# Side-chain substitutions in a nanobody against a bacterial plasmid stabilization protein

The nanobody covered a largely hydrophobic stretch of β-strands on a bacterial plasmid stabilization protein, along with an adjoining loop and part of a helix. All structures and effects on binding described here were computed, and none was measured.

Target sequence: MEIFQTADFTKQLRKFPKDSLRLYMVQEKRFRENLRDPRLHMKKLQGLDGVYSFRVTRLYRVLFYFQSSDAVVFFAIGHRKDVYR

Starting nanobody: QVQLVESGGGLVQPGGSLRLSCAASGFTLGGVYIFLMGWFRQAPGQGLEAVAAIRIFGGRTYYADSVKGRFTISRDNSKNTLYLQMNSLRAEDTAVYYCAARVFRLSNLGRTDDYWGQGTLVTVSS

Predicted structure:
């Protein structure tokens, strides 16, 4: 699975505290190896066709979409309270 | 605020072509995303008809049966501009054409908001 990151996503990621960034890197590796890894807690966002999320911390999720069967684009980091409402 | 401005309408003979443009603005602050854009039309005395749409994430397109093969929706990734190429125009394509965008905000992912342009008139007449 090839992972692309938007400029907006990279900007948001730079603002992460060091501990949160470490957890992101663990989850990115899991995603790259097996996007169906249950520790990702992957969700399809209701009402936003084609938009998915996976967990990074208790508070944050990465938003992404499939560019193809073999490529995804990470475009935003959303707060948990906003992702599920 | 999110704004959509259409252009490119006008008078054209049957069989002719026009290209509509929709410039989108008001997204420069982070956390606001367009996920769907499209074209709608309203002919005199008729209801609003969805013509074509494009999903921003993944690029999947939709067309009404009445325009398939004649109209092409597209988007400039480097600009916030949506296009509708209209070929082989017919009298029944005469309408006011509206650009629309469905938007979500990271601060409230459970809600989408729709934004509409002012419309541009297309007249297909001999």
């Amino acid at each position: 699975m090839e992972i692309f990151q938007t400029a907006d996503f990279t900007k948001q990621l730079r603002k992460f505290p060091k501990d949160s960034l470490r957890l992101y890197m663990v989850q990115e590796k899991r995603f790259r190896e097996n996007l169906r890894d249950p520790r990702l807690h992957m969700k399809k966002l209701q009402g936003l066709d084609g938009v998915y999320s996976f967990r990074v911390t208790r508070l944050y999720r990465v938003l992404f979409y499939f560019q193809s069967s073999d490529a995804v684009v990470f475009f935003a980091i959303g707060h948990r309270k906003d992702v599920y409402r | 605020q999110v704004q959509l401005v259409e252009s490119g309408g006008g008078l054209v003979q049957p069989g002719g072509s026009l290209r509509l443009s929709c410039a989108a603005s008001g997204f420069t602050l982070g956390g606001v995303y367009i996920f769907l854009m499209g074209w709608f039309r309203q002919a005199p005395g008729q209801g609003l008809e969805a013509v074509a749409a494009i999903r921003i994430f993944g690029g999947r397109t939709y067309y009404a049966d009445s325009v398939k093969g004649r109209f092409t929706i597209s988007r400039d990734n480097s600009k916030n501009t949506l296009y509708l190429q209209m070929n082989s125009l017919r009298a029944e394509d005469t309408a006011v054409y509206y650009c629309a965008a469905r938007v979500f905000r990271l601060s409230n992912l459970g809600r989408t908001d729709d934004y509409w342009g002012q419309g541009t008139l297309v007249t297909v007449s001999s």

Numbering is sequential along each chain and follows no antibody convention. In the starting model, Tyr33 of the binder's CDR1 lay on target strand residues Phe75 and Ala76, hydrogen bonding to the Phe75 backbone and to Asp8 and Gln12 in the helix. Binder Phe35 and Arg55 met Leu48 and Asp49 in the target loop, while binder Phe57 and Phe104 both leaned on Phe75. Further along CDR3, Leu106 touched target Ala76, and Leu109 reached toward the target's C-terminus. Each trial was compared with its parent, the best design up to that point.

Trial 1. With Phe57→Gly in CDR2 and Ser107→Gly in CDR3, predicted affinity fell, and the parent was kept. Phe57 had rested against target Val51, Tyr65 and Phe75, whereas Ser107 only grazed target Asp82. The variant could not be placed reliably on the target. Losing the aromatic ring seemed the likelier cause, although the glycines could also have loosened both loops.

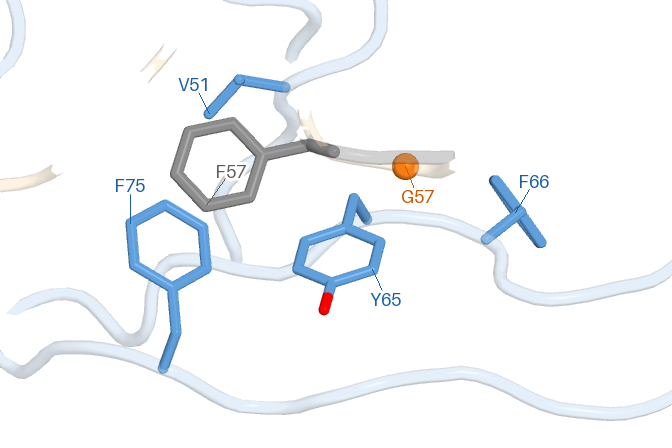
Phe57→Gly, with the old side chain in gray, the new residue in orange, and target Val51, Tyr65, Phe66 and Phe75 in blue. These views use one predicted model apiece and draw its polar contacts as dashes; only those that persist from model to model count as bonds in the text.

Trial 2. Phe35→Tyr in CDR1 and Asn108→Ser in CDR3 left predicted affinity about the same, and neither was adopted. Tyrosine preserved the packing on target Leu48, extended it to Asp49 and hydrogen bonded to that residue's backbone. Binder position 108 stayed at the fringe of target Asp82. The new bond may have done little more than repay the cost of taking its partners out of water.

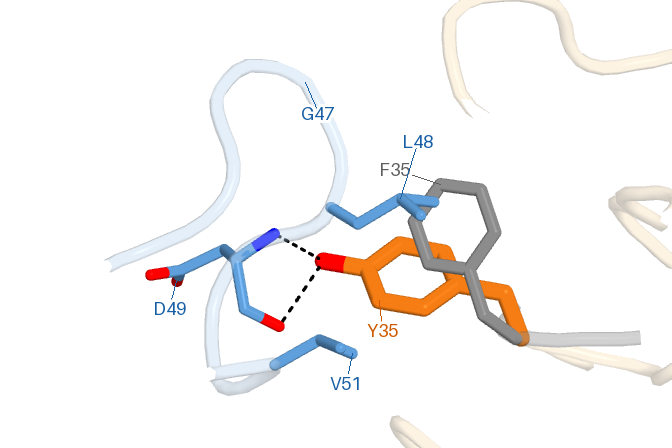
Phe35→Tyr beside target Leu48, Asp49 and Val51.

Trial 3. Pairing Arg55→Val in CDR2 with Leu106→Tyr in CDR3 made no clear difference to predicted affinity, so the parent stayed. Valine still touched target Asp49 but could not replace arginine's salt bridge. Where Leu106 had met only target Ala76, tyrosine also covered Leu63, Ile77 and Gly78 and hydrogen bonded to the backbones of Arg61 and Gly78. A gain at one site may have offset a loss at the other.

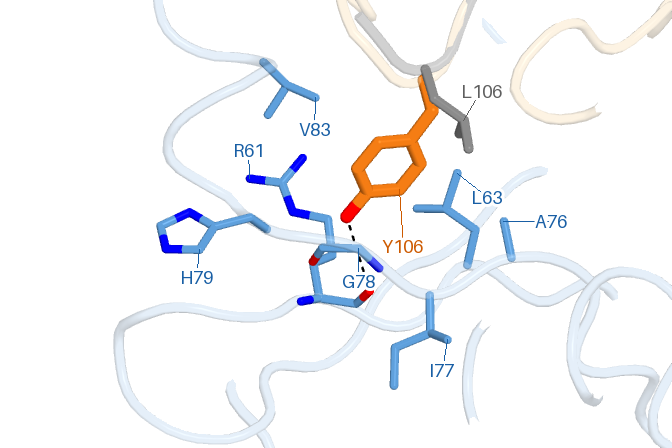
Leu106→Tyr among target Arg61, Leu63, Ala76, Ile77 and Gly78.

Trial 4. After Gly110→Tyr in CDR3, predicted affinity held roughly level. Glycine had only brushed target Asp82 and Arg85, while tyrosine lay along Val83, Tyr84 and Arg85 and hydrogen bonded to the Val83 backbone. These residues end the target chain, where mobility might make extra contact worth little. The substitution was set aside.

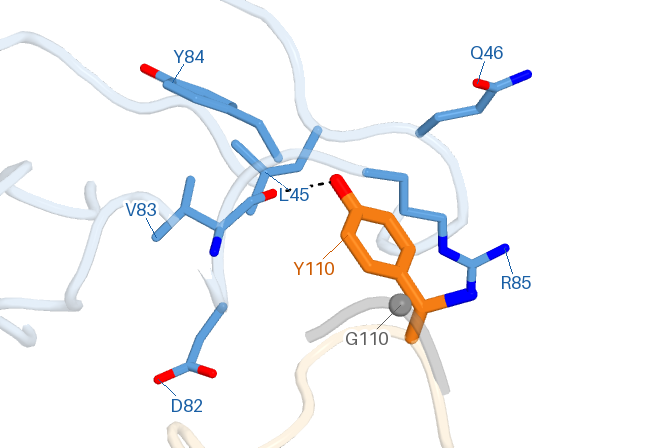
Gly110→Tyr with target Val83, Tyr84 and Arg85.

Trial 5. Leu109→Tyr in CDR3 produced no appreciable change in predicted affinity and was not retained. Leucine had sat against target Leu63, Asp82 and Val83. Tyrosine lay on target Lys81 instead, with a backbone hydrogen bond to Asp82. Meanwhile binder Leu106 left target Ala76 and took over Leu109's former partners, which may have compensated for the change.

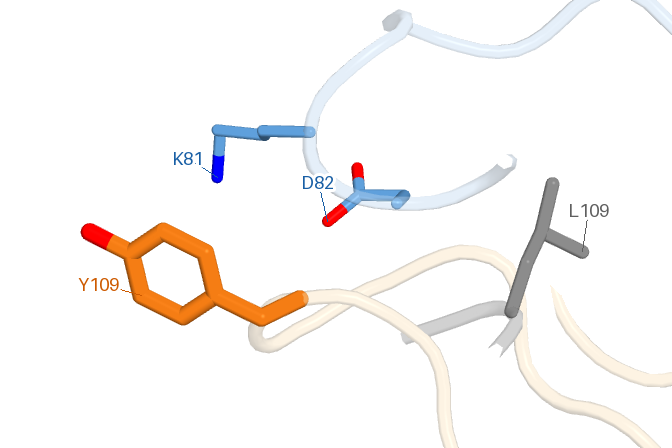
Leu109→Tyr near target Lys81 and Asp82, with the old binder superimposed on the new pose.

Trial 6. With Gly110→Arg, predicted affinity was essentially unchanged, and glycine remained. The long, charged side chain only skimmed target Tyr84 and Arg85 and formed no salt bridge. Binder Leu109 picked up target Leu48, as it also had in trials 3 and 4, again without evident benefit.

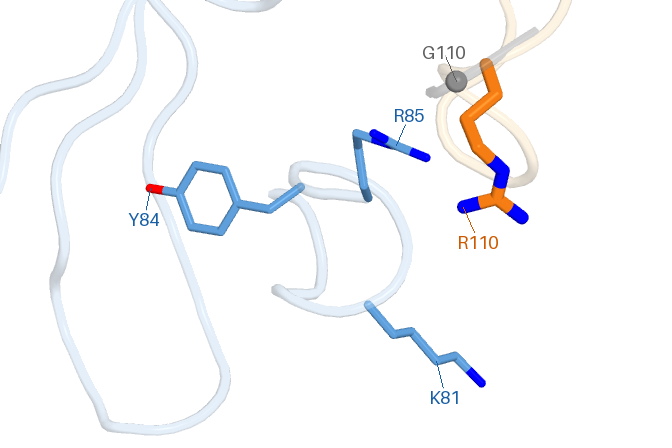
Gly110→Arg near target Lys81, Tyr84 and Arg85.

Trial 7. When Phe35→Tyr was combined with Gly110→Asn, predicted affinity rose, and this variant became the parent. Tyr35 again kept target Leu48 while adding packing on Asp49 and a hydrogen bond to its backbone. Asn110 settled against target Arg85, which glycine had scarcely reached. Because Tyr35 had brought no gain in trial 2, Asn110 or the combination may have mattered, but neither substitution was tested alone.

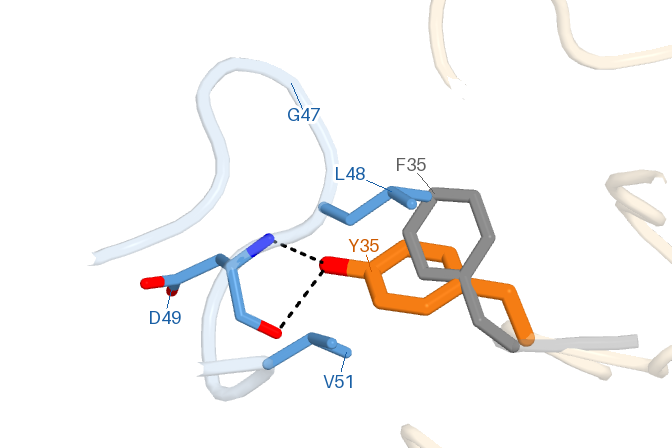
Phe35→Tyr alongside target Gly47, Leu48, Asp49 and Val51.

Trial 8. Arg55→Leu made predicted affinity fall, so arginine stayed. The salt bridge and packing with target Asp49 gave way to a glancing contact. As the only substitution in this trial, it suggested that the acidic side chain on the target loop was better served by a polar partner than by a hydrocarbon.

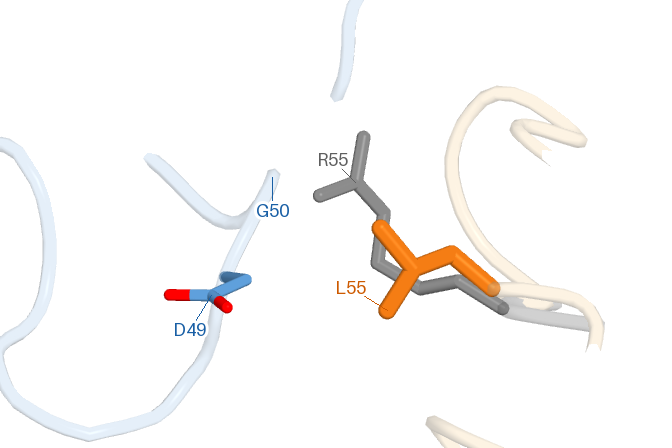
Arg55→Leu opposite target Asp49 and Gly50.

Trial 9. On substituting Leu109→Gln, predicted affinity fell, and the parent was retained. Glutamine kept target Val83, gained Leu48 and hydrogen bonded to the backbones of Asp82 and Val83, but it gave up Leu63. Elsewhere, binder Tyr33 lost its bond to the target Phe75 backbone, and Tyr35 lost its hold on target Asp49. The new polar contacts apparently did not cover the loss of a hydrophobic side chain and the disturbance to CDR1.

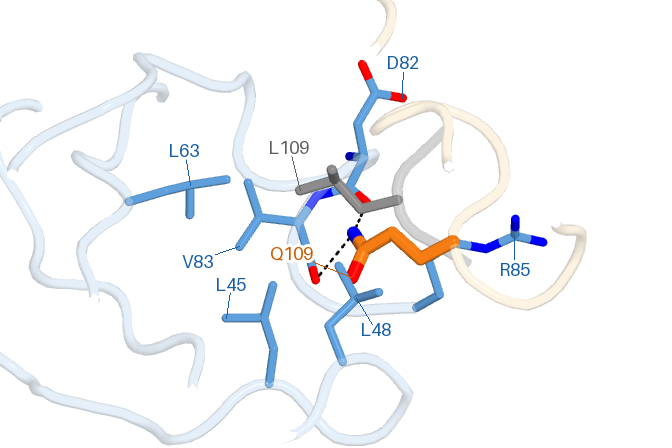
Leu109→Gln among target Leu48, Leu63, Asp82 and Val83.

Trial 10. Phe104→Tyr and Asn110→Asp, both in CDR3, brought a fall in predicted affinity and were dropped. Tyr104 added target Ala76 to the existing packing on Leu48 and Phe75, and Asp110 left target Arg85 for a salt bridge with Lys43. However, the binder shifted, and its Tyr33 lost contact with target Phe75 and its hydrogen bond to Asp8. That disruption plausibly outweighed the gains, though either substitution could have caused it.

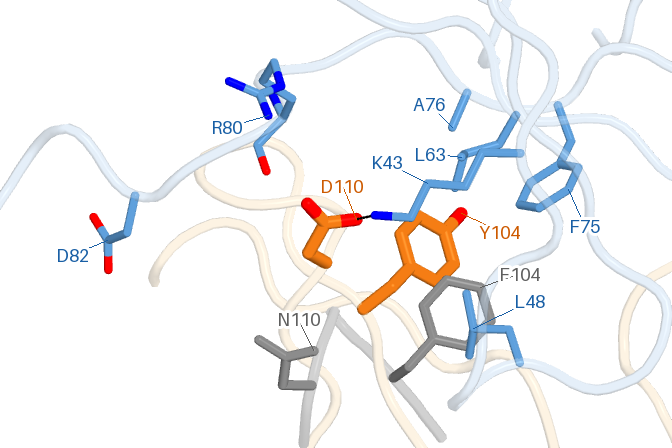
Phe104→Tyr and Asn110→Asp with target Lys43, Leu48, Phe75 and Ala76.

Trial 11. With Thr112→Asn in CDR3, predicted affinity fell, and threonine was kept. The old side chain had hardly reached target Leu48, and the new one made equally faint contact with Gly47 and Leu48. Binder Leu109 came away from target Leu63, hinting at an indirect effect on the loop, but the local contacts did not explain the result.

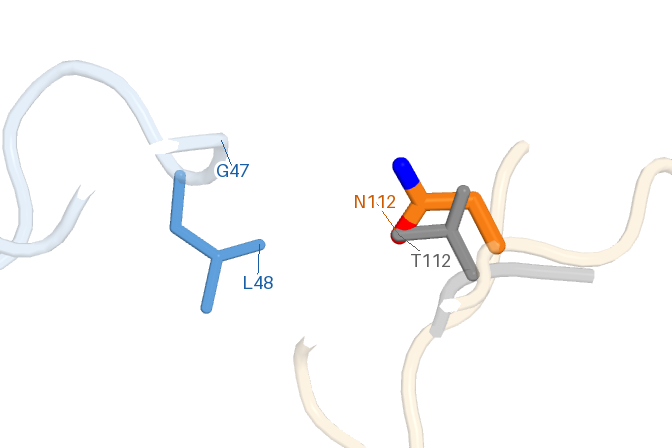
Thr112→Asn near target Gly47 and Leu48.

Trial 12. Arg55→Val together with Asn110→Trp led to a fall in predicted affinity, leaving the parent in place. Tryptophan widened the contact from target Arg85 to Val83 and Tyr84, with a hydrogen bond to the Tyr84 backbone. Valine lost the salt bridge to target Asp49 and nearly all contact with it. Given trial 8, position 55 was the more likely culprit, and here there was no Tyr106 to offer possible compensation.

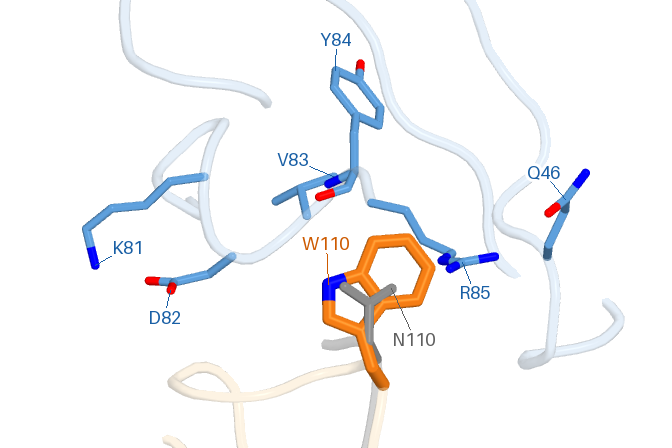
Asn110→Trp beside target Val83, Tyr84 and Arg85.

Trial 13. With Arg55→Ser and Gly58→Ser in CDR2, predicted affinity rose, and both were carried forward. Ser55 replaced the salt bridge to target Asp49 with a hydrogen bond. Position 58, previously just within reach of target Tyr65 and Phe66, now packed against Asp49 and hydrogen bonded to it too, while binder Phe57 gained target Gly50. In exchange, Tyr35 released target Asp49 and Leu109 released target Leu63. Short hydroxyl side chains may have fitted this loop more closely than a flexible arginine, although their separate contributions were not resolved.

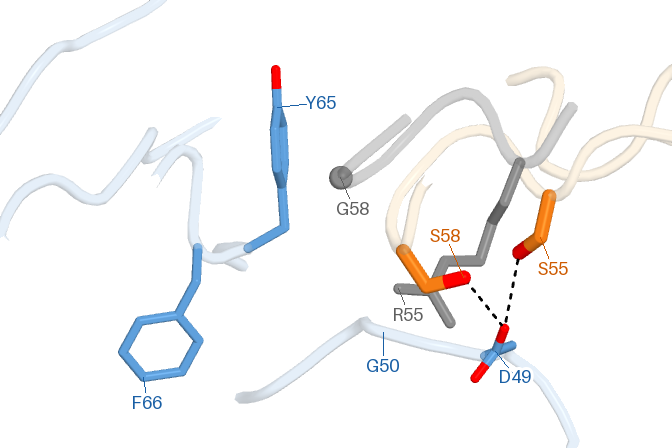
Arg55→Ser and Gly58→Ser with target Asp49, Gly50, Tyr65 and Phe66.

Trial 14. After Phe57→Leu and Ser107→Asn, predicted affinity fell sharply, and both were discarded. The parent's Phe57 had nestled among target Gly50, Val51, Tyr65 and Phe75, with Ser107 still marginal at target Asp82. No dependable binding pose emerged for the variant. Leucine, although hydrophobic, probably could not reproduce the fit of a flat ring among aromatic neighbors, but an effect of Asn107 could not be excluded.

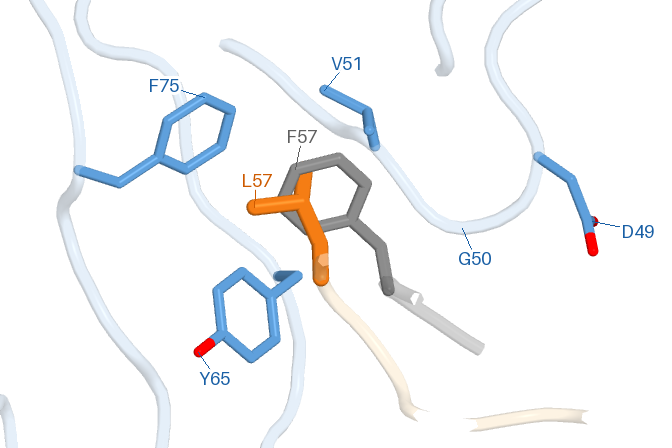
Phe57→Leu among target Gly50, Val51, Tyr65 and Phe75.

Trial 15. Tyr35→Phe with Phe57→Arg caused a steep fall in predicted affinity, and the parent stood. The variant's placement was too uncertain to assign contacts. Tyr35 had been resting only on target Leu48, as phenylalanine had done at the start, so suspicion fell on putting a charge into Phe57's hydrophobic site. Every variant lacking Phe57 had lost a reliable pose, whatever the accompanying substitution.

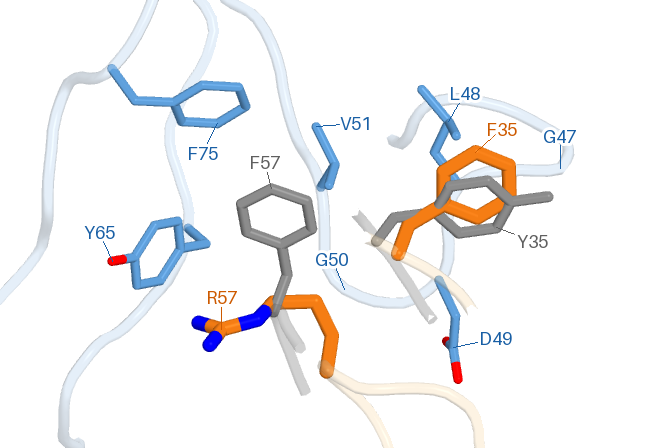
Phe57→Arg and Tyr35→Phe with target Leu48, Val51, Tyr65 and Phe75.

Trial 16. Ser55→Arg and Leu106→Arg were made together, and predicted affinity fell. The restored Arg55 touched target Asp49 with neither serine's hydrogen bond nor its own former salt bridge. Arg106 kept target Ala76, reached Gln12 and formed a salt bridge with Asp8. The lost hydrogen bond, or the cost of bringing a charge onto the nonpolar strand surface, could have been responsible. Neither substitution was kept.

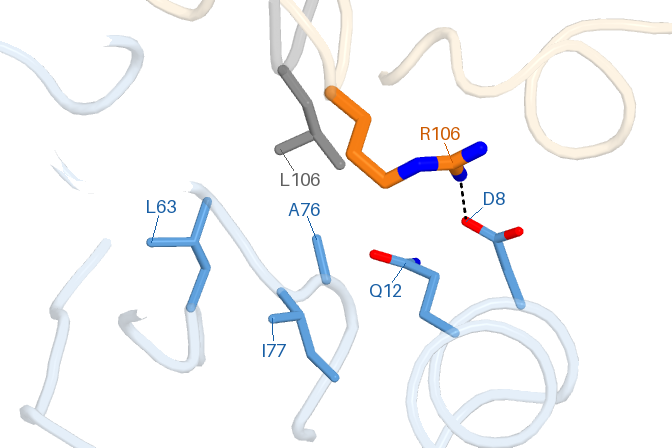
Leu106→Arg near target Asp8, Gln12 and Ala76.

Trial 17. Gly30→Asn in CDR1 and Leu109→Ile in CDR3 left predicted affinity close to that of the parent, which was retained. Position 30 went from a faint touch on target Asp8 to no consistent contact. Isoleucine preserved leucine's packing on target Leu48 and Val83 but not Asp82, suggesting that a similar aliphatic side chain could do much the same job.

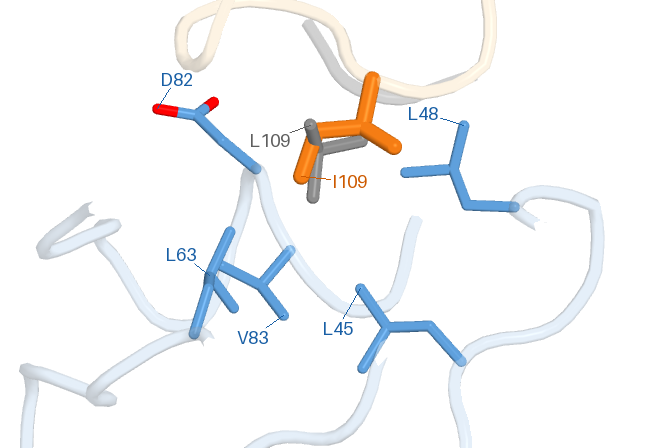
Leu109→Ile with target Leu48, Asp82 and Val83.

Trial 18. With Tyr35→Ile, predicted affinity rose, and the substitution was adopted. Both side chains lay against target Leu48, so the contacts alone did not explain the gain. Tyrosine's hydrogen bond to target Asp49 had already gone in trial 13. Isoleucine may have supplied the remaining hydrophobic contact more compactly, without a hydroxyl to accommodate.

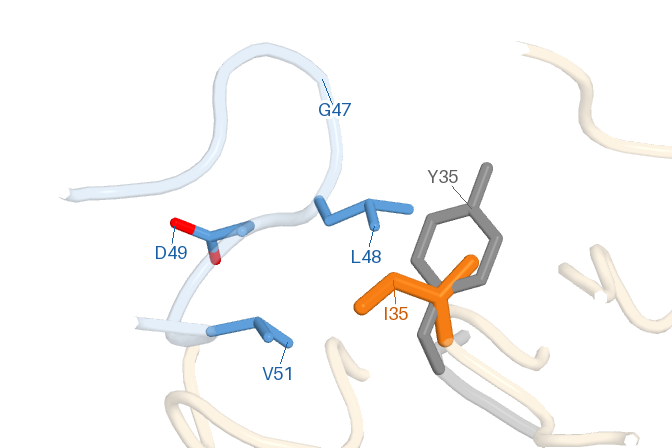
Tyr35→Ile beside target Leu48, Asp49 and Val51.

The best design overall came from trial 18, with a predicted affinity far above that of the start. It carried Phe35→Ile, Arg55→Ser, Gly58→Ser and Gly110→Asn, and its interface was modelled with moderate confidence. In that model, the unchanged binder Arg60 formed a salt bridge with target Asp49, while Asn110 was no longer among the main contacts.

Final nanobody: QVQLVESGGGLVQPGGSLRLSCAASGFTLGGVYIILMGWFRQAPGQGLEAVAAISIFSGRTYYADSVKGRFTISRDNSKNTLYLQMNSLRAEDTAVYYCAARVFRLSNLNRTDDYWGQGTLVTVSS

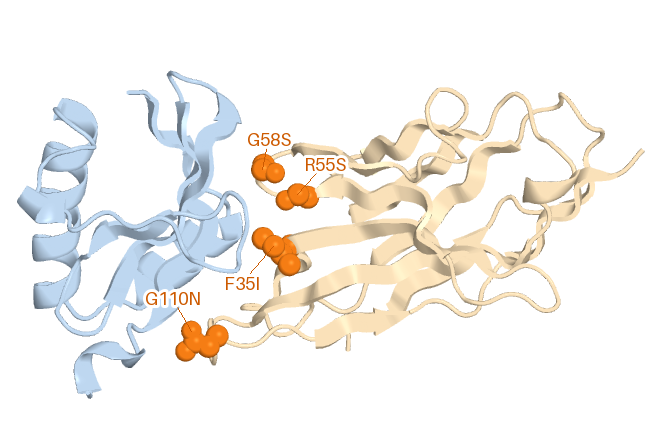
The final complex, with the target in pale blue, the binder in pale orange and the side chains that differ from the start as orange spheres.

Against this target, the predictions favored a binder with aromatic side chains gathered around target Phe75. Phe57 appeared the hardest to replace, although it was never changed alone. Phe104 spanned target Leu48 and Phe75, and Tyr33, which was never varied, linked the strand surface to target Asp8 and Gln12. Around this core, the preferred design placed aliphatic side chains at binder positions 35, 106 and 109, and met target Asp49 with small hydrogen bond donors at 55 and 58, supported by Arg60.

The predictions argued against removing the ring at binder position 57, facing target Asp49 with a hydrocarbon at 55, or putting glutamine at 109. Bulky side chains at 110 brought no evident benefit, and new hydrogen bonds or salt bridges did not pay off in variants that disturbed the binder's Tyr33.